Designing a nanobody against UPF0235 protein CFU_3872

The target is UPF0235 protein CFU_3872, from Burkholderiales: MNQNAGVAWCSDIAGGVRLALQVTPNAKKSQIVGPLENVLKLRLQAQPIEGKANEALVRYLAELLDVPRSQVVITHGLANRRKIVEALGPSLKAEAVMRSLLALAQ

The starting nanobody is: EVQLLESGGGEVQPGGSLRLSCAASGFTISTIKMHWYRQAPGKQREWVSTISLVGTTRYAESVKGRFTISRDNAKNTLYLQMSSLRAEDTAVYYCARNLSIGSRELVWGQGTLVTVKP

Backbone model:
Amino acid sequence: MNQNAGVAWCSDIAGGVRLALQVTPNAKKSQIVGPLENVLKLRLQAQPIEGKANEALVRYLAELLDVPRSQVVITHGLANRRKIVEALGPSLKAEAVMRSLLALAQ
Amino acid sequence: EVQLLESGGGEVQPGGSLRLSCAASGFTISTIKMHWYRQAPGKQREWVSTISLVGTTRYAESVKGRFTISRDNAKNTLYLQMSSLRAEDTAVYYCARNLSIGSRELVWGQGTLVTVKP
């Protein structure tokens, strides 16, 4: 599988990273699917209700990135399957995050 | 089948150094949190150090500054570099991984004994 599609979906920001995601709720378990164009697709174990899906996304990314939930913020797309998320942590670097998340792709 | 095989334990003088290894098989070590724990005779197993899948490291206060967790993804191996060893570091050291992402349950290795002798 070509893992280079959507290379712009993770970028460095001051003190952390920015992620462009496409999120599908109502999955049996949360998992990374893989890149699609300029987003990273993922499925969430969450009811397809905006607040529940957003909470599950924040919880899942905080676990993957090993940062507190308070450092993971959906900055765009709260009501949209395509979301922009910022995660703050001084050790987070876009290249490493991208490599780690792509290693999880199913 | 997931397996964790620790090695590198032995006897060492106070102030000495030792490097522990944990060879992992059945999974890719960089895809999940990895940990070192230790258990002194007659005591509860205690957390020592963690490395996250994105490479963030954390340490118990009692070992901070003396121990370094690391991994070699090409060899699928976790390490614990121990220095400035003290008598209280004597324990069986265990490699562990989380059962799955988000689970608090751990999968354990068999352990390797570190003895710090006077």

All the structures and binding effects that follow are predicted by computation, and none has been measured.

Round 1. We begin with T31->R in the binder's CDR1 and S52->Y in its CDR2, and predicted binding is greatly reduced. In the parent sequence, T31 rests against the target's L104 and S52 against its D66. The variant has no reliably modelled position on the target. Both mutations put a large side chain where a small one sits, so crowding is plausible, though we cannot say at which site.

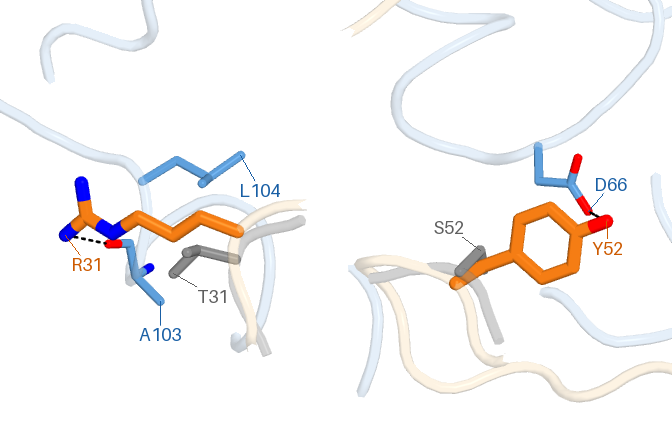
T31->R and S52->Y, with old side chains in gray, new ones in orange, and the target's D66, A103 and L104 in blue. Here and below, any dashes link polar atoms that lie close in one sampled model; the text counts only contacts that most of the models share.

Round 2. With S52->K and V54->F, both in CDR2, the design ranks far lower. The original serine touches the target's D66, and the valine its L65. Lysine might seem a natural partner for aspartate, yet no convincing complex emerges. Perhaps this loop lies too close to the target to accommodate a long chain or an aromatic ring.

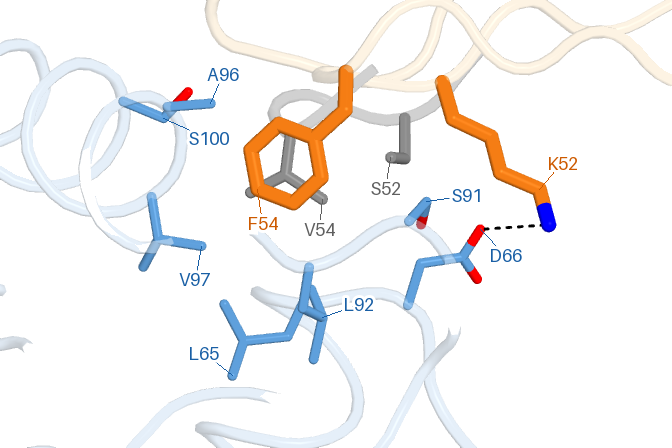
S52->K and V54->F, shown with target residues including L65, D66 and L92.

Round 3. Next come L53->I and R58->H in CDR2, and predicted affinity rises. The binder's I53 keeps leucine's contact with target L104, but gives up target L64 and a backbone hydrogen bond to target S100. Where R58 makes a salt bridge and a backbone hydrogen bond with target D66, H58 lies against that residue and hydrogen-bonds to it. The binder's I101 also loses touch with target L104. These changes, mostly losses, do not readily explain the gain. Both mutations enter the parent sequence.

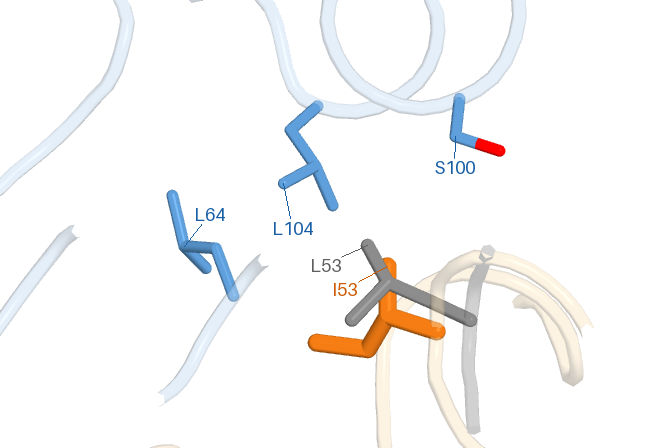
L53->I beside the target's L64, S100 and L104.

Round 4. T31->M in CDR1 and H58->D in CDR2 make the nanobody much less likely to bind, by the model. They replace the threonine touching target L104 and the histidine bonded to target D66, and the resulting arrangement is too uncertain to interpret. Aspartate at 58 would face another aspartate, so repulsion is a reasonable guess, although the longer methionine may contribute.

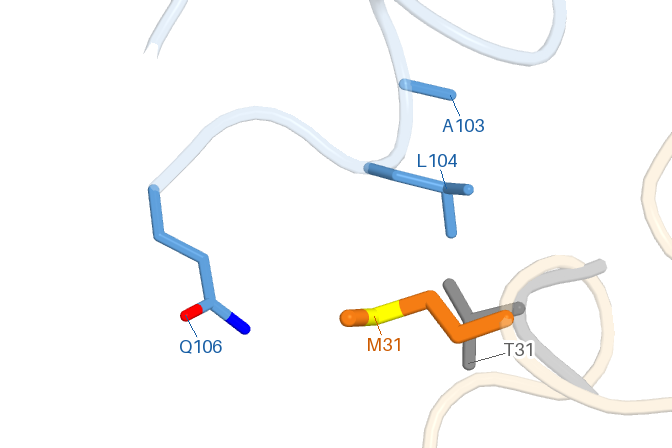
T31->M with the target's A103, L104 and Q106.

Round 5. Now we pair T31->N in CDR1 with G102->Y in CDR3, and the design ranks lower. The binder's N31 still meets target L104. While glycine at 102 only grazes target E63, tyrosine spreads across the target's R59, Y60 and E63, and binder I53 picks up target L64. However, binder K33 loses its salt bridge to E63, and binder H58 fits less closely against target D66. The added surface may not repay the disturbance to these polar contacts.

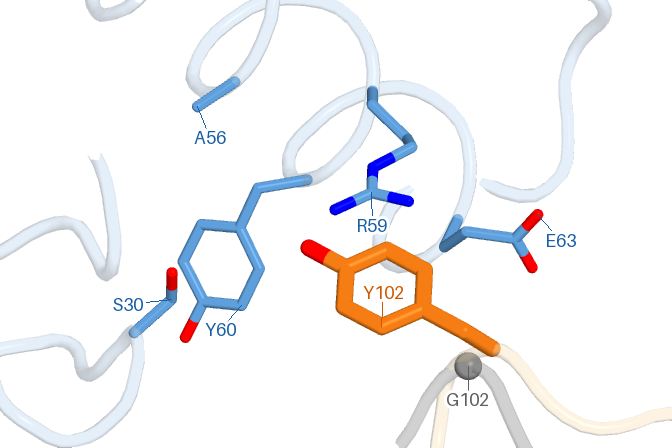
G102->Y among target residues including R59, Y60 and E63.

Round 6. For I53->L in CDR2 with G102->R in CDR3, predicted affinity falls steeply. The parent sequence has I53 on target L104 and G102 at the edge of target E63, whereas the variant cannot be placed with confidence. Leucine at 53 is compatible with the starting complex, which casts suspicion on the arginine, but this round does not separate the two.

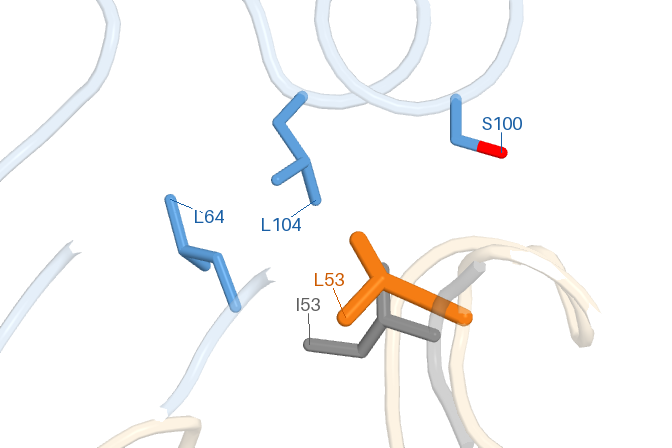
I53->L near the target's L64, S100 and L104.

Round 7. T31->S in CDR1 comes with G102->N in CDR3, and predicted binding is sharply reduced. There is no dependable structure to show what becomes of the contacts with target L104 and E63. Serine lacks the threonine methyl group that could suit a leucine neighbour, and asparagine restricts the backbone more than glycine does. Either small change might matter.

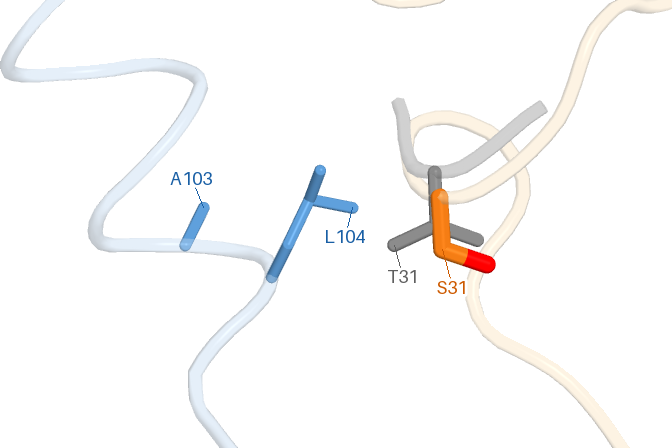
T31->S next to the target's A103 and L104.

Round 8. Here each loop takes a mutation, I29->V in CDR1, T56->K in CDR2 and N98->D in CDR3, and the design ranks higher. The binder's T56 hydrogen-bonds to target S91, while K56 lies along both S91 and D66 and bonds to the D66 backbone. Binder S52 gains a hydrogen bond to D66 too. In exchange, binder K33 loses its salt bridge to D66, binder H58 loosens against it, and binder V54 leaves target S100. Binder position 29 has no lasting contact before or after, and position 98, previously without one, now puts a negative charge near target E63, which looks unfavorable. The reorganization around D66 may account for the gain, but no mutation is tested alone. All three join the parent sequence.

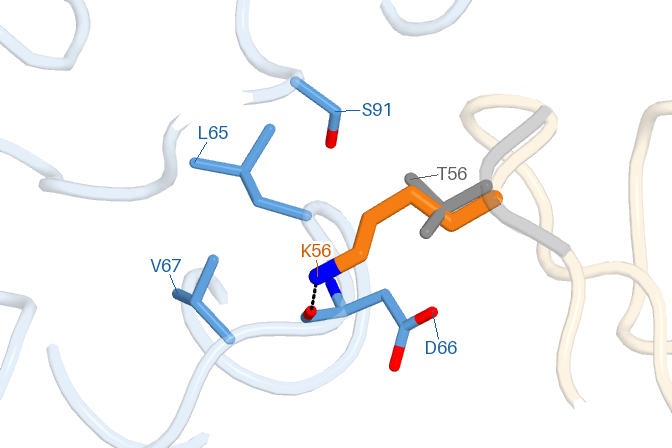
T56->K with the target's L65, D66, V67 and S91.

Round 9. Combining K33->R in CDR1 with K56->T in CDR2 gives a design that ranks far lower. The binder's K33 forms a salt bridge with target E63, whereas R33 finds no stable partner. Threonine at 56 returns to its hydrogen bond with target S91, and the bonds from binder positions 56 and 52 to target D66 disappear. A weaker hold on both acidic residues is a likely explanation.

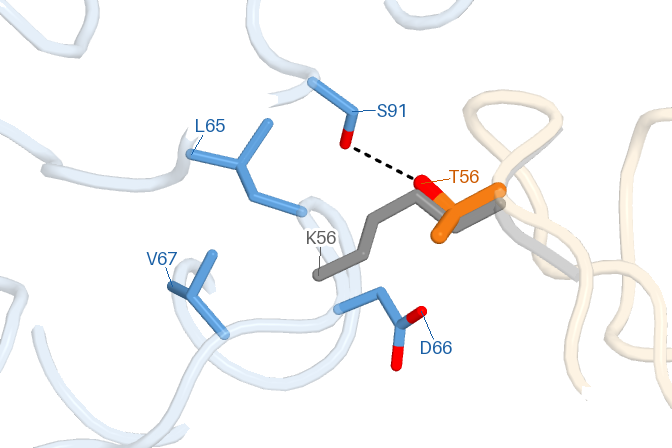
K56->T alongside the target's L65, D66, V67 and S91.

Round 10. We turn to V54->I in CDR2 and S100->E in the binder's CDR3, and predicted binding is improved. Isoleucine preserves valine's contact with target L65 and extends to target D66. The binder's S100 has no consistent partner, but glutamate reaches K29 in a target loop and forms a salt bridge. A fuller hydrophobic fit and a new charge pair could each help, and the parent sequence takes on both mutations.

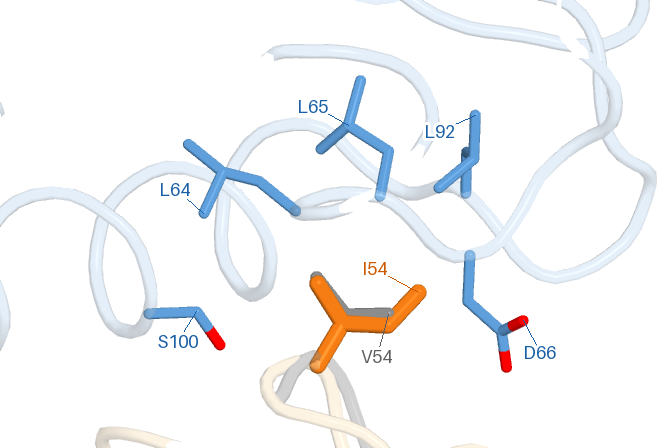
V54->I with the target's L64, L65, D66, L92 and S100.

Round 11. With T31->E in CDR1 and I54->M in CDR2, predicted affinity falls a long way. The residues being replaced touch target L104, and target L65 and D66, respectively, and the model cannot settle on a new arrangement. Glutamate would bring charge up to a hydrophobic leucine, while methionine trades a compact branched shape for a flexible one. Either could spoil the fit.

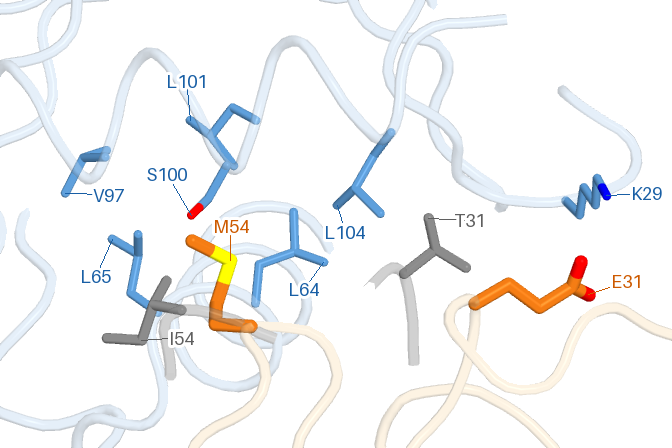
T31->E and I54->M amid target residues including L64, L65 and L104.

Round 12. K33->R in CDR1 and G102->H in CDR3 leave the nanobody far less likely to bind, by the model. This time R33 retains the salt bridge to target E63, and histidine covers the target's R59, Y60 and E63, where glycine hardly makes contact. The contacts do not explain the drop. As in round 5, a ring at 102 adds surface in a design that nevertheless ranks lower.

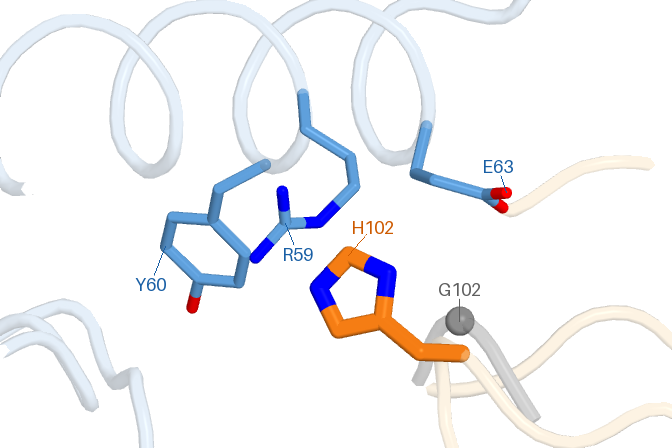
G102->H beside the target's R59, Y60 and E63.

Round 13. The mutations are I54->N and H58->K, both in CDR2, and predicted binding is strongly reduced. In the parent sequence, I54 sits against target L65 and D66, and H58 hydrogen-bonds to D66. With no trustworthy complex for the variant, we can only infer that polar asparagine suits the leucine poorly, or that lysine cannot reproduce the fit of the histidine ring despite its complementary charge.

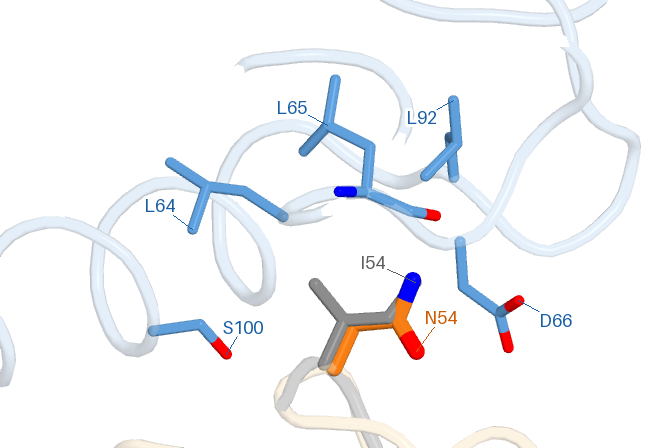
I54->N overlaid on the parent sequence's pose, with target residues including L65, D66 and L92.

Round 14. I54->T in CDR2 together with G102->R in CDR3 ranks far lower. How this variant would meet the target is unresolved. Threonine branches like isoleucine but would offer a hydroxyl to target L65, where the parent sequence offers hydrocarbon. Arginine near target E63 also appears in round 6, so it could equally be responsible.

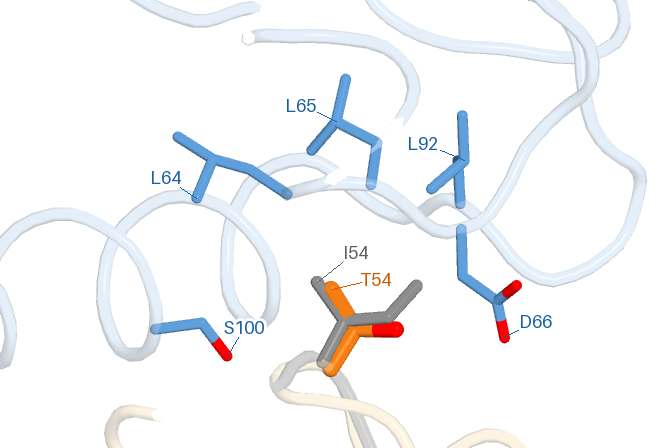
I54->T superimposed on the parent sequence's pose, near target residues including L64, L65 and D66.

Round 15. Take S52->D in CDR2 with E100->R and I101->L in CDR3: predicted affinity falls sharply. Beforehand, binder S52 hydrogen-bonds to target D66, E100 pairs with target K29, and I101 nestles against target Y60 and L64. Afterwards, no binding geometry is well supported. The aspartate and the arginine would each face a like charge, which offers an explanation and leaves the effect of leucine unknown.

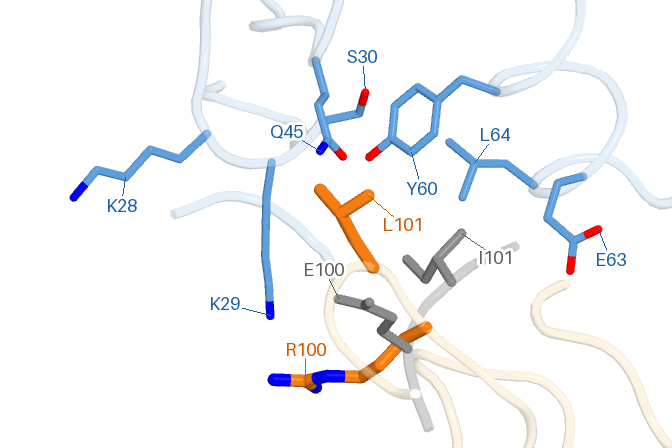
E100->R and I101->L mapped onto the parent sequence's pose, with target residues including K29, Y60 and L64.

Round 16. H58->T in CDR2 accompanies D98->Y and I101->L in CDR3, and the model finds binding much less likely. Removing the binder's negative charge near target E63 might look helpful, but the variant has no clear placement. Threonine may be too short to replace histidine at target D66, tyrosine may be too bulky, or leucine may sit differently against target Y60 and L64.

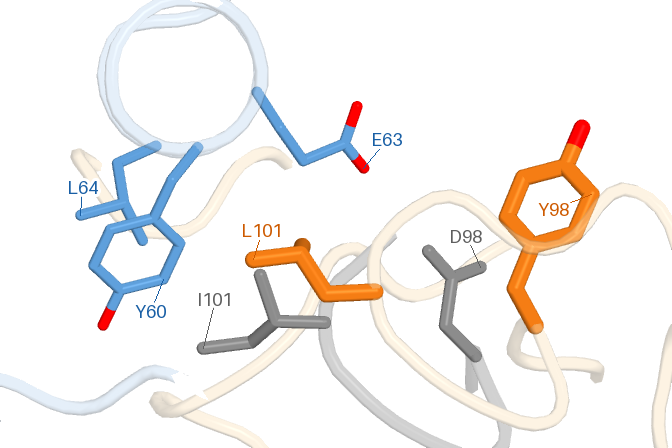
D98->Y and I101->L with the target's Y60, E63 and L64.

Round 17. When I54->L in CDR2 is paired with E100->R in CDR3, predicted binding is greatly reduced. The new contacts cannot be read reliably. Reversing the charge at binder position 100 would turn attraction to target K29 into repulsion. Leucine keeps isoleucine's size but moves its branch point, which could also matter against target L65.

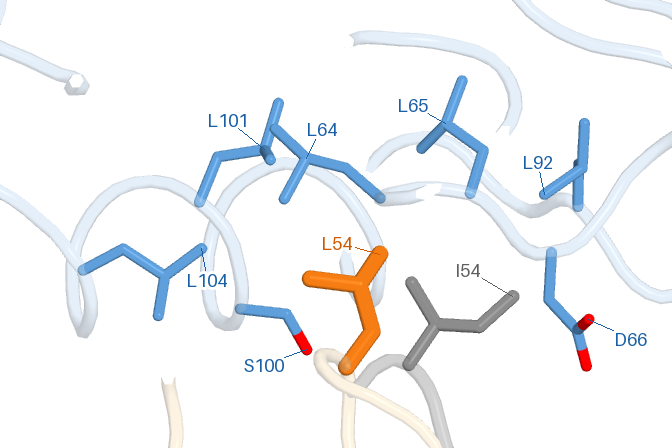
I54->L among target residues including L64, L65, D66 and L104.

Round 18. Three neighbours in CDR2 change together, S52->I, I53->N and I54->L, and the design ranks far lower. The modelled complex is too doubtful to supply contacts. Isoleucine at 52 has no hydroxyl for target D66, asparagine at 53 would set a polar group against target L104, and leucine at 54 would reshape the contact with target L65. The loop's pattern of polar and hydrophobic residues probably no longer matches the target's.

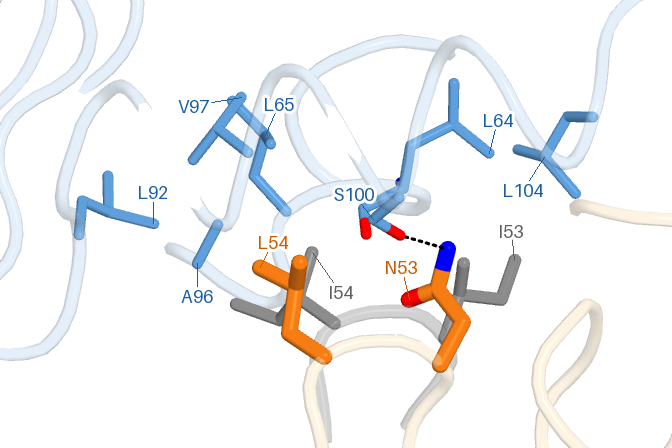
I53->N and I54->L with target residues including L64, L65 and L104.

Round 19. We combine I54->L in CDR2 with D98->S and E100->N in CDR3, and predicted affinity falls heavily. Serine removes the like charge near target E63, but neutral asparagine cannot keep the salt bridge to target K29, and no credible docking is found. Every design with leucine facing target L65 from position 54 fares poorly, though each carries other mutations too.

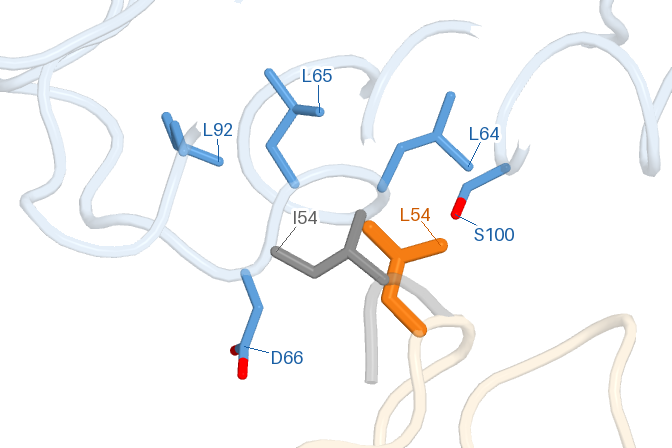
I54->L beside the target's L64, L65, D66, L92 and S100.

The best design overall is the parent sequence established in round 10. It carries I29->V, L53->I, V54->I, T56->K, R58->H, N98->D and S100->E, ranks far higher than the starting nanobody, and has a confidently predicted interface.

Its sequence is: EVQLLESGGGEVQPGGSLRLSCAASGFTVSTIKMHWYRQAPGKQREWVSTISIIGKTHYAESVKGRFTISRDNAKNTLYLQMSSLRAEDTAVYYCARDLEIGSRELVWGQGTLVTVKP

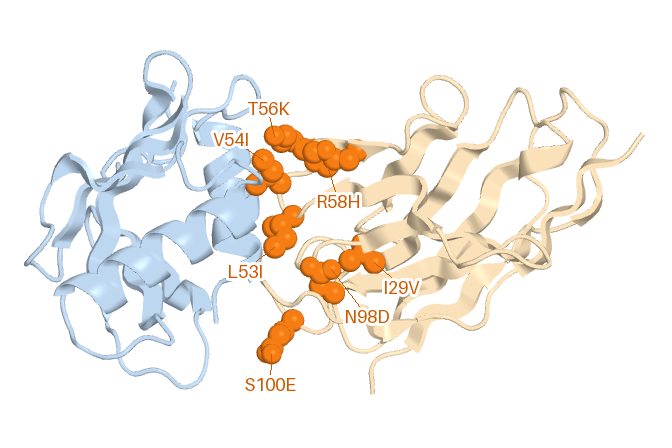
The whole final complex, with the target in pale blue, the binder in pale orange, and side chains that differ from the start as orange spheres.

So what does this target want from a binder? Since the mutations always come in groups, the preference at any one position is an inference. Around the target's loop residue D66, the predictions favor hydrogen-bonding partners in CDR2: a small serine at 52, a lysine at 56 that reaches the backbone, and a histidine at 58. They also favor complementary charges, with binder K33 meeting target E63 and binder E100 meeting target K29.

Against the target's helices, the predictions favor compact side chains that branch at the beta carbon. Binder T31 and I53 meet target L104, binder I101 meets target Y60 and L64, and a hydrophobic isoleucine or valine at 54 meets target L65. The binder's V29 and D98 belong to the best design, but their contacts give no reason to credit them.

The changes to avoid, by these predictions, are acids at binder positions 52 or 58, larger residues at 52, arginine at 33, loss of the acid at 100, and polar residues at 53 or 54. Binder T31 and G102 are best left alone, as every design that replaces either ranks lower, even when it touches more of the target. Swaps that look conservative, such as isoleucine to leucine, also turn up in far lower-ranked designs, so the predictions appear to favor matching side-chain shape as well as chemistry.